The target is a DUF2188 domain-containing protein from Micromonospora.

Target sequence: MVKGDIDTYHEDGQWKTRPEGNQQASSTHDAKDEAQARGREMAVDRGVEHVIKKQDGTIGEKNTYPRSRDPRDIKG

Starting antibody Fv, numbered sequentially along each chain: VH: EVQLQQSGAELVRPGALVKLSCKASGFTFTNYSIHWVKQRPEQGLEWIGRIFPSDGYTIYDPKFQGKASITADTSSNTAYLQLSSLTSEDTAVYYCARDNLRGGTLSLLYWGQGTSVTVSS VL: DIQMTQSPASLSVSVGETVTITCRASENVENYLAWYQQKQGKSPQLLVYAASNLADGVPSRFSGSGSGTQYSLKINSLQSEDFGNYYCQHTYEGPPYTFGGGTKLEIK

All structures and effects on binding are computed predictions that have not been tested experimentally.

The first mutant, VH F52L, changes a CDR-H2 residue that lies against target R38 and M42. Relative to the starting template, it does not appreciably alter the predicted association. Leucine keeps both contacts, and VH S33 gains hydrogen bonds to target R38 and E41. A hydrophobic side chain seems sufficient here without an aromatic ring. The template is retained.

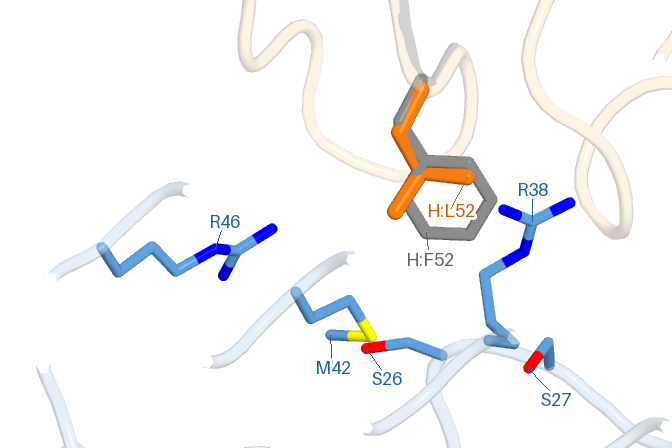
VH F52L near target R38 and M42, with the old side chain in gray, the new one in orange and target residues in blue. Throughout, dashed lines are the polar contacts of just the one model drawn; the discussion ignores those that don't recur across predictions.

VL N28T changes a CDR-L1 residue with no persistent target contact. This mutant is predicted to be about as able to bind as the template, which stays. Threonine is equally unengaged, which probably explains the indifference.

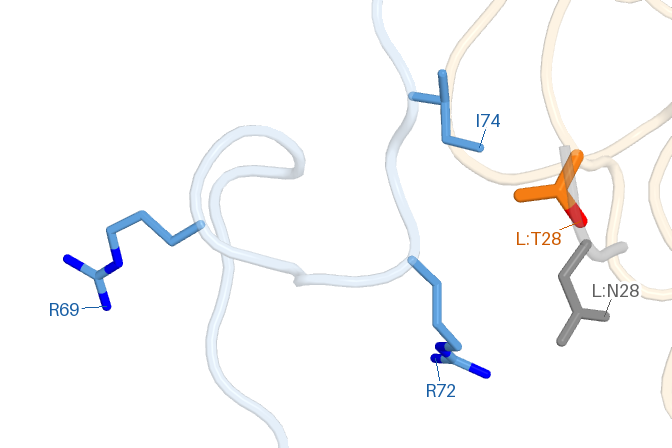
VL N28T with target R69, R72 and I74.

The next mutant combines VH Y57F and L101W. Y57, in CDR-H2, rests on target D45 and R46 and hydrogen-bonds to the D45 backbone, while L101, in CDR-H3, sits against E34, A37 and R38 of the same target helix. Modeling indicates a much weaker interface, and the pair is discarded. No reliable bound arrangement emerges. Tryptophan may be too bulky for the site, but its effect cannot be separated from the loss of the tyrosine hydroxyl.

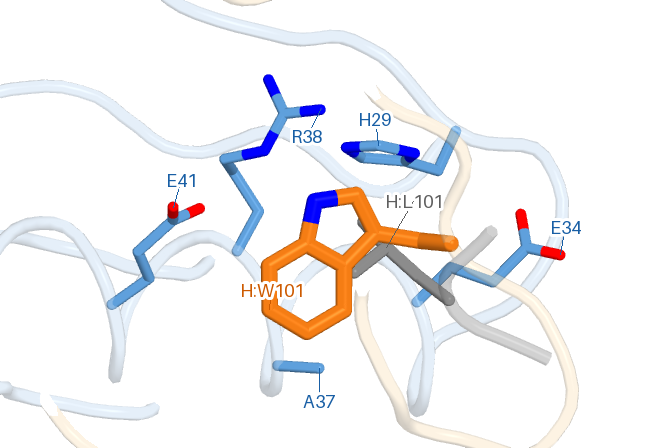
VH L101W with target E34, A37 and R38.

VH Y57I replaces the same tyrosine beside target D45 and R46, this time alone. With it, the binder appears in the model to bind much more tightly, and this mutant becomes the template. Isoleucine touches only R46, and VH I59 also loses contact with D45. These losses do not explain the gain, although a compact side chain may fit the helix end more easily.

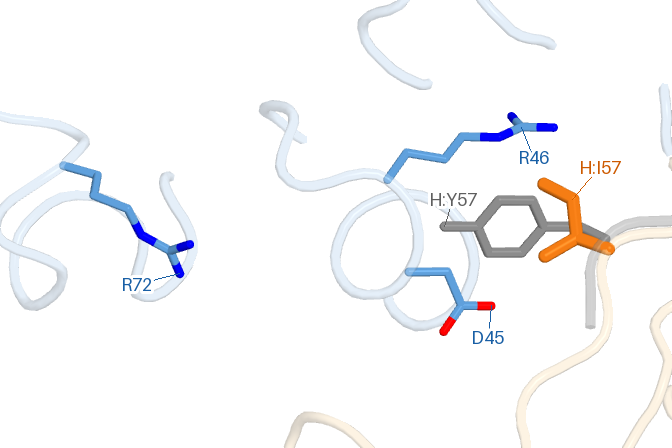
VH Y57I with target D45 and R46.

VH I57Y restores the tyrosine next to target R46 and is paired with VL E93W, at a CDR-L3 glutamate that forms a salt bridge with target R40 in this template. Swapping in both is expected to give a weaker binder, so neither is kept. The binder shifts, Y57 regains its former contacts, and W93 meets target R40 and Y65, with a backbone hydrogen bond to R69. Undoing Y57I could account for the decline, leaving the effect of tryptophan unresolved.

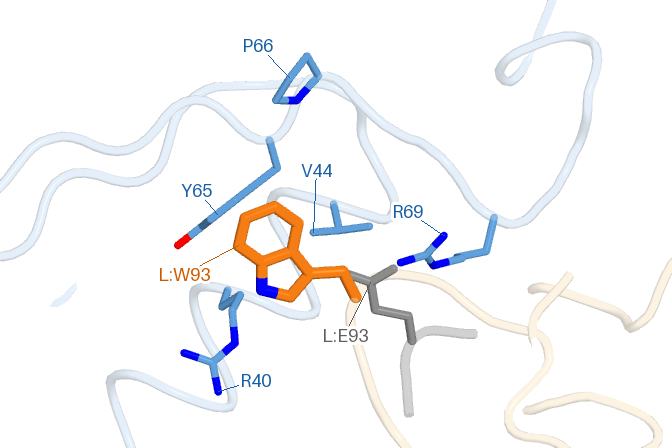
VL E93W with target R40, Y65 and R69.

VL Y92F and Y97W change CDR-L3 tyrosines that only graze target R40 and E41, respectively. Relative to the template, they weaken the predicted association and are dropped. F92 now lies against target R67 and W97 against E41. The added contact does not explain the result, though removing hydroxyls near charged residues may be costly.

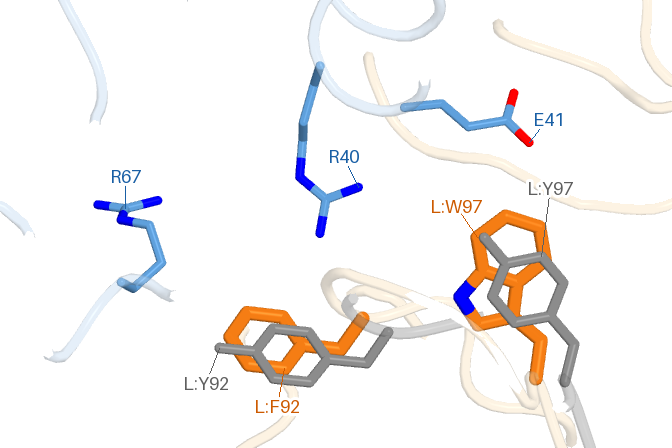
VL Y92F and Y97W with target R40, E41 and R67.

VH G104V adds a side chain where CDR-H3 only brushes target D33 and A37. The mutant is predicted to remain about as able to bind, and the template stands. Valine reaches target D33 and Q36, and VL E93 gains contact with Y65 and R67. Position 104 seems to have room for a side chain, though valine brings no clear benefit.

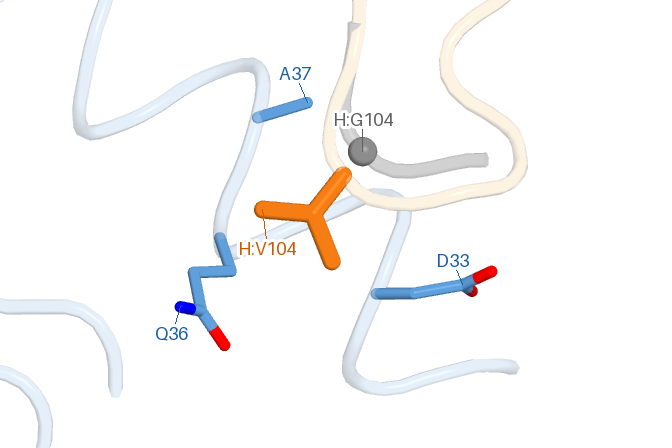
VH G104V with target D33, Q36 and A37.

VH R102N replaces a CDR-H3 arginine in marginal contact with target D33 and E34. The model indicates a weaker interface, so arginine stays. Asparagine makes the same faint contacts. A positive charge near these acidic residues may help even without a persistent salt bridge.

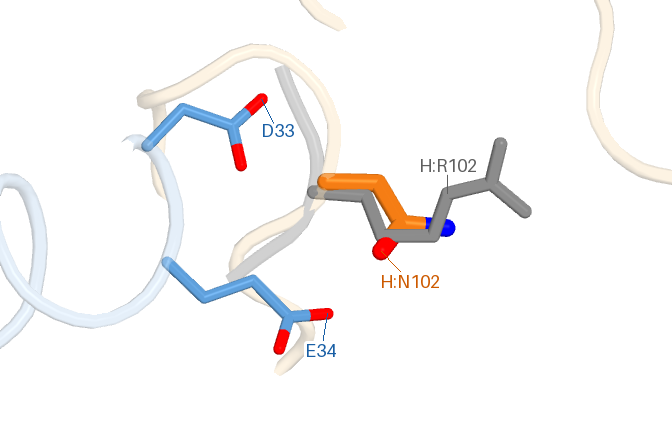
VH R102N with target D33 and E34.

VH D99N neutralizes a CDR-H3 aspartate that forms a salt bridge with target R38 but also lies near the like charge of E41. With this change, the modeled binder appears to bind far less tightly, and the template is retained. Asparagine hydrogen-bonds to E41, but the salt bridge disappears, as does the contact of VH I57 with target R46. Pairing with R38 probably outweighs any repulsion from E41.

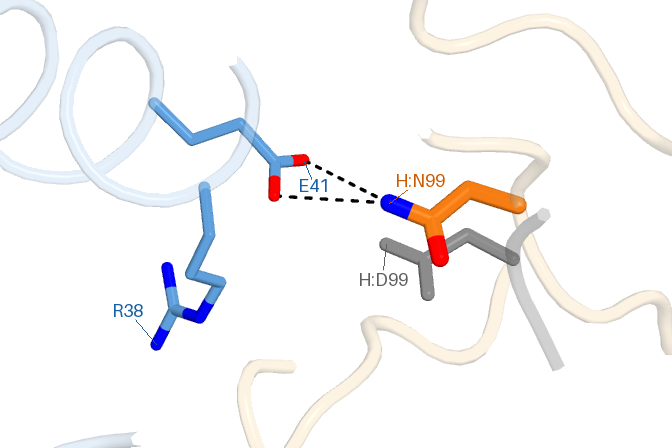
VH D99N with target R38 and E41.

VH S54G removes a CDR-H2 side chain that touches target S26, a strand residue, and hydrogen-bonds to its backbone. Swapping in glycine is expected to leave a roughly equal binder, and it is not adopted. Glycine scarcely reaches S26, while VH D55 gains contact with target R46. The serine's hydrogen bond therefore seems dispensable.

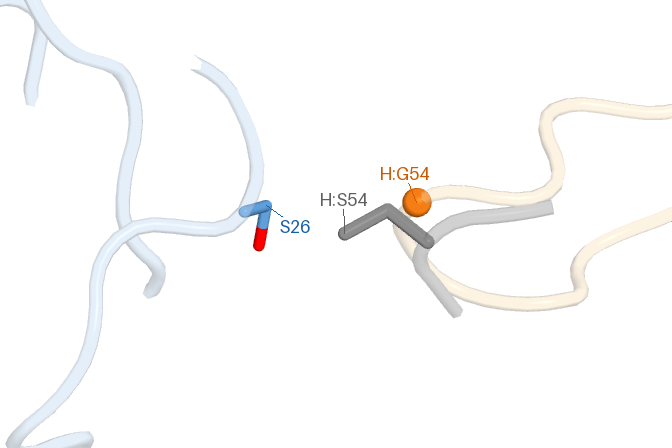
VH S54G with target S26.

VL E93Y replaces the glutamate paired with target R40. Relative to the template, it strengthens the predicted association and is carried forward. Tyrosine lies across target R40, V44 and Y65, and VH I57 gains contact with D45. Covering this partly nonpolar patch between helix and loop is plausibly worth more than the lost salt bridge.

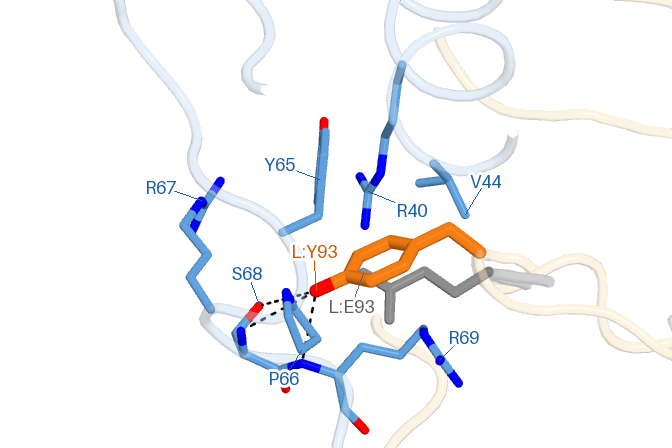
VL E93Y with target R40, V44 and Y65.

VH F52D and L101M change the residues lying on target R38 and M42 and on E34, A37 and R38, respectively. The mutant is predicted to be much less able to bind and is set aside. The binder shifts, and D52 keeps only a slight contact with M42, whereas M101 retains the leucine's partners and adds E41. Lost hydrophobic cover at 52 is a likely cause, consistent with the tolerance of leucine there, but neither change is tested alone.

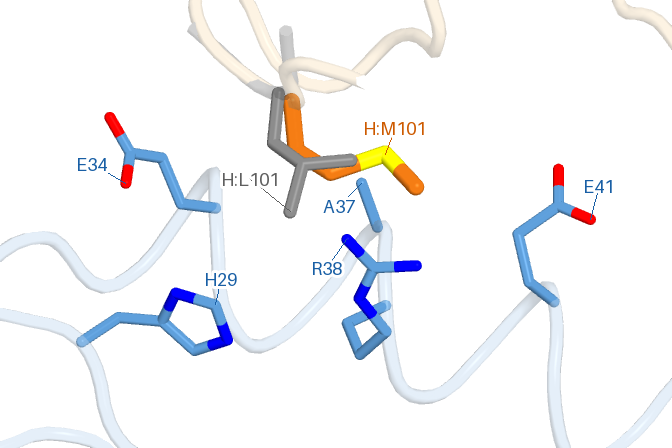
VH L101M with target E34, A37, R38 and E41.

In CDR-H1, VH Y32R and S33G change residues that lightly touch target H29 and R38, and R38 and E41, respectively. Modeling indicates a weaker interface, and the template stands. Both new residues remain marginal, while hydrogen bonds from the VH N31 backbone to target R38 and from VH S54 to the S26 backbone are lost. Positive charge near R38, a more flexible loop, or both could be responsible.

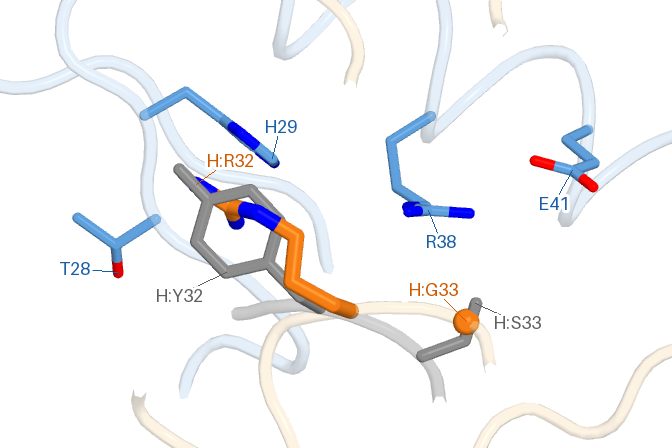
VH Y32R and S33G with target T28, H29, R38 and E41.

VH D99E and G104L lengthen the acid paired with target R38 and replace the glycine skirting D33 and A37. With both, the binder appears in the model to bind more tightly, making this the new template. E99 keeps the salt bridge without the close approach to E41. L104 rests on target D33 and Q36, and its backbone hydrogen-bonds to R40, while VH Y32 gains contacts with H29 and E34. Reduced repulsion and fuller packing may both contribute, but their shares are unknown.

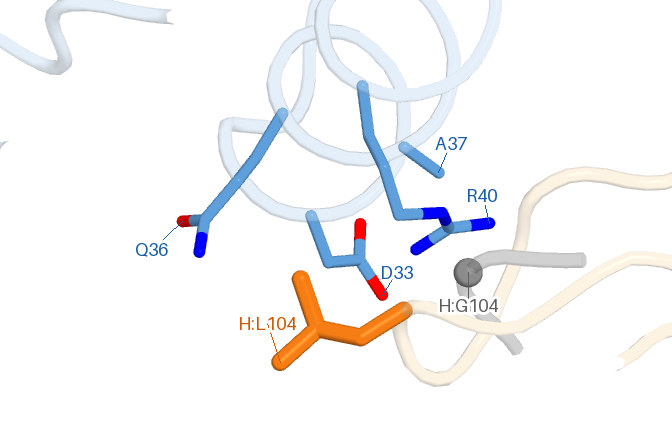
VH G104L with target D33, Q36, A37 and R40.

VH L104P replaces the leucine now engaging target D33, Q36 and R40. Swapping in proline is expected to give a far weaker binder, so leucine stays. P104 has no lasting target contact, and the salt bridge between VL D1 and target R69 is lost. Because glycine is tolerated with little contact, proline's rigid backbone probably does additional harm by distorting CDR-H3.

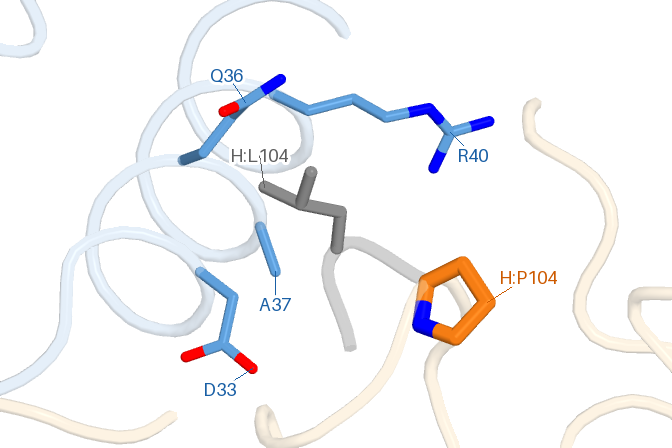
VH L104P with target D33, Q36, A37 and R40.

VH I59R changes a CDR-H2 residue touching target D45 and is combined with VH E99I, at the partner of target R38. Relative to the template, the pair greatly weakens the predicted association and is not kept. R59 forms a salt bridge with D45, but I99 makes no persistent contact, and VH S33 loses its hydrogen bond to R38. As with D99N, losing the acid is the likely cause, although R59 is not assessed separately.

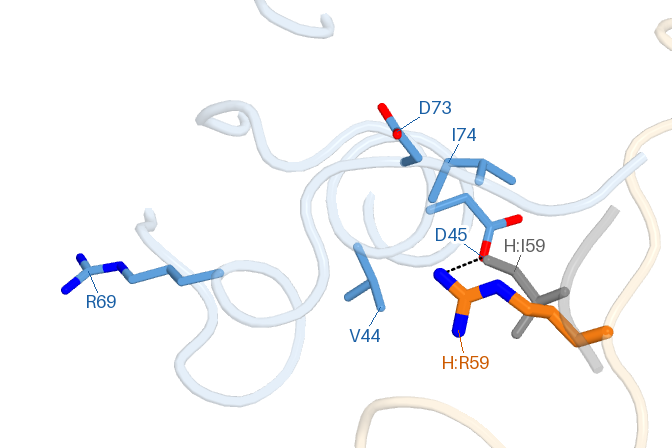
VH I59R with target V44, D45 and R69.

VH L101N and R102K change the leucine on target E34, A37 and R38 and the arginine that now touches E34. The mutant is predicted to be far less able to bind, and the template is retained. N101 no longer reaches R38, K102 only skims D33 and E34, and VH Y32 loses its hydrogen bond to E34. Since lysine preserves the charge, lost nonpolar contact at 101 is a plausible cause, but the changes are not separated.

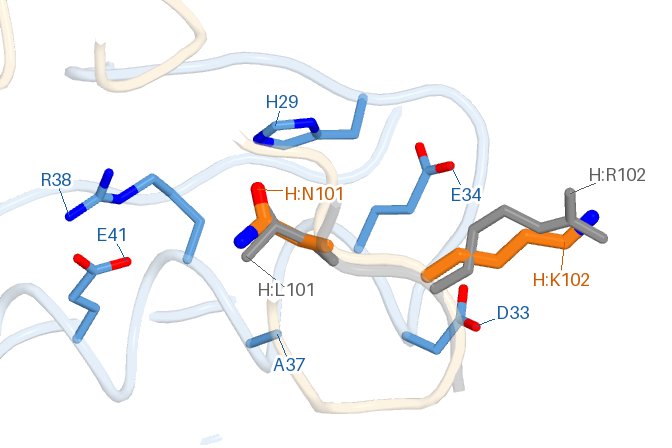
VH L101N and R102K with target D33, E34, A37 and R38.

The best design carries VH Y57I, D99E and G104L together with VL E93Y. Its interface is modeled with confidence, and it is predicted to bind much more strongly than the starting Fv.

Final sequence: VH: EVQLQQSGAELVRPGALVKLSCKASGFTFTNYSIHWVKQRPEQGLEWIGRIFPSDGITIYDPKFQGKASITADTSSNTAYLQLSSLTSEDTAVYYCARENLRGLTLSLLYWGQGTSVTVSS VL: DIQMTQSPASLSVSVGETVTITCRASENVENYLAWYQQKQGKSPQLLVYAASNLADGVPSRFSGSGSGTQYSLKINSLQSEDFGNYYCQHTYYGPPYTFGGGTKLEIK

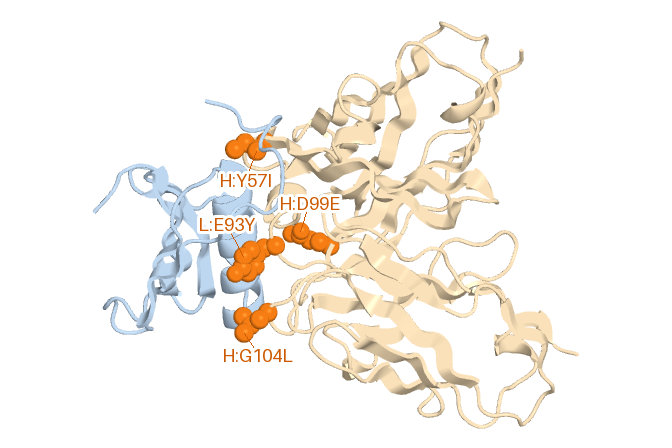
The final complex, with the target in pale blue, the binder in pale orange and side chains that differ from the start as orange spheres.

The predictions favor a binder that follows the target helix from D33 to R46. Target R38 calls for an acid at VH 99, and VH R50 forms salt bridges with target E41 and D45, as VH D55 does with R46. Isoleucine is preferred to tyrosine at VH 57 beside target R46, and tyrosine to glutamate at VL 93 over target R40, V44 and Y65. Phenylalanine or leucine suits VH 52 against target R38 and M42. In CDR-H3, arginine at 102 is favored near target D33 and E34, and the best design has leucines at 101 and 104, although their individual contributions are not isolated.

The predictions argue against neutralizing VH 99, placing proline at VH 104 or substituting asparagine at VH 102. With less certainty, because the changes come in pairs, they also disfavor charge at VH 52 and replacement of VH L101, VH Y32 and S33, or VL Y92 and Y97.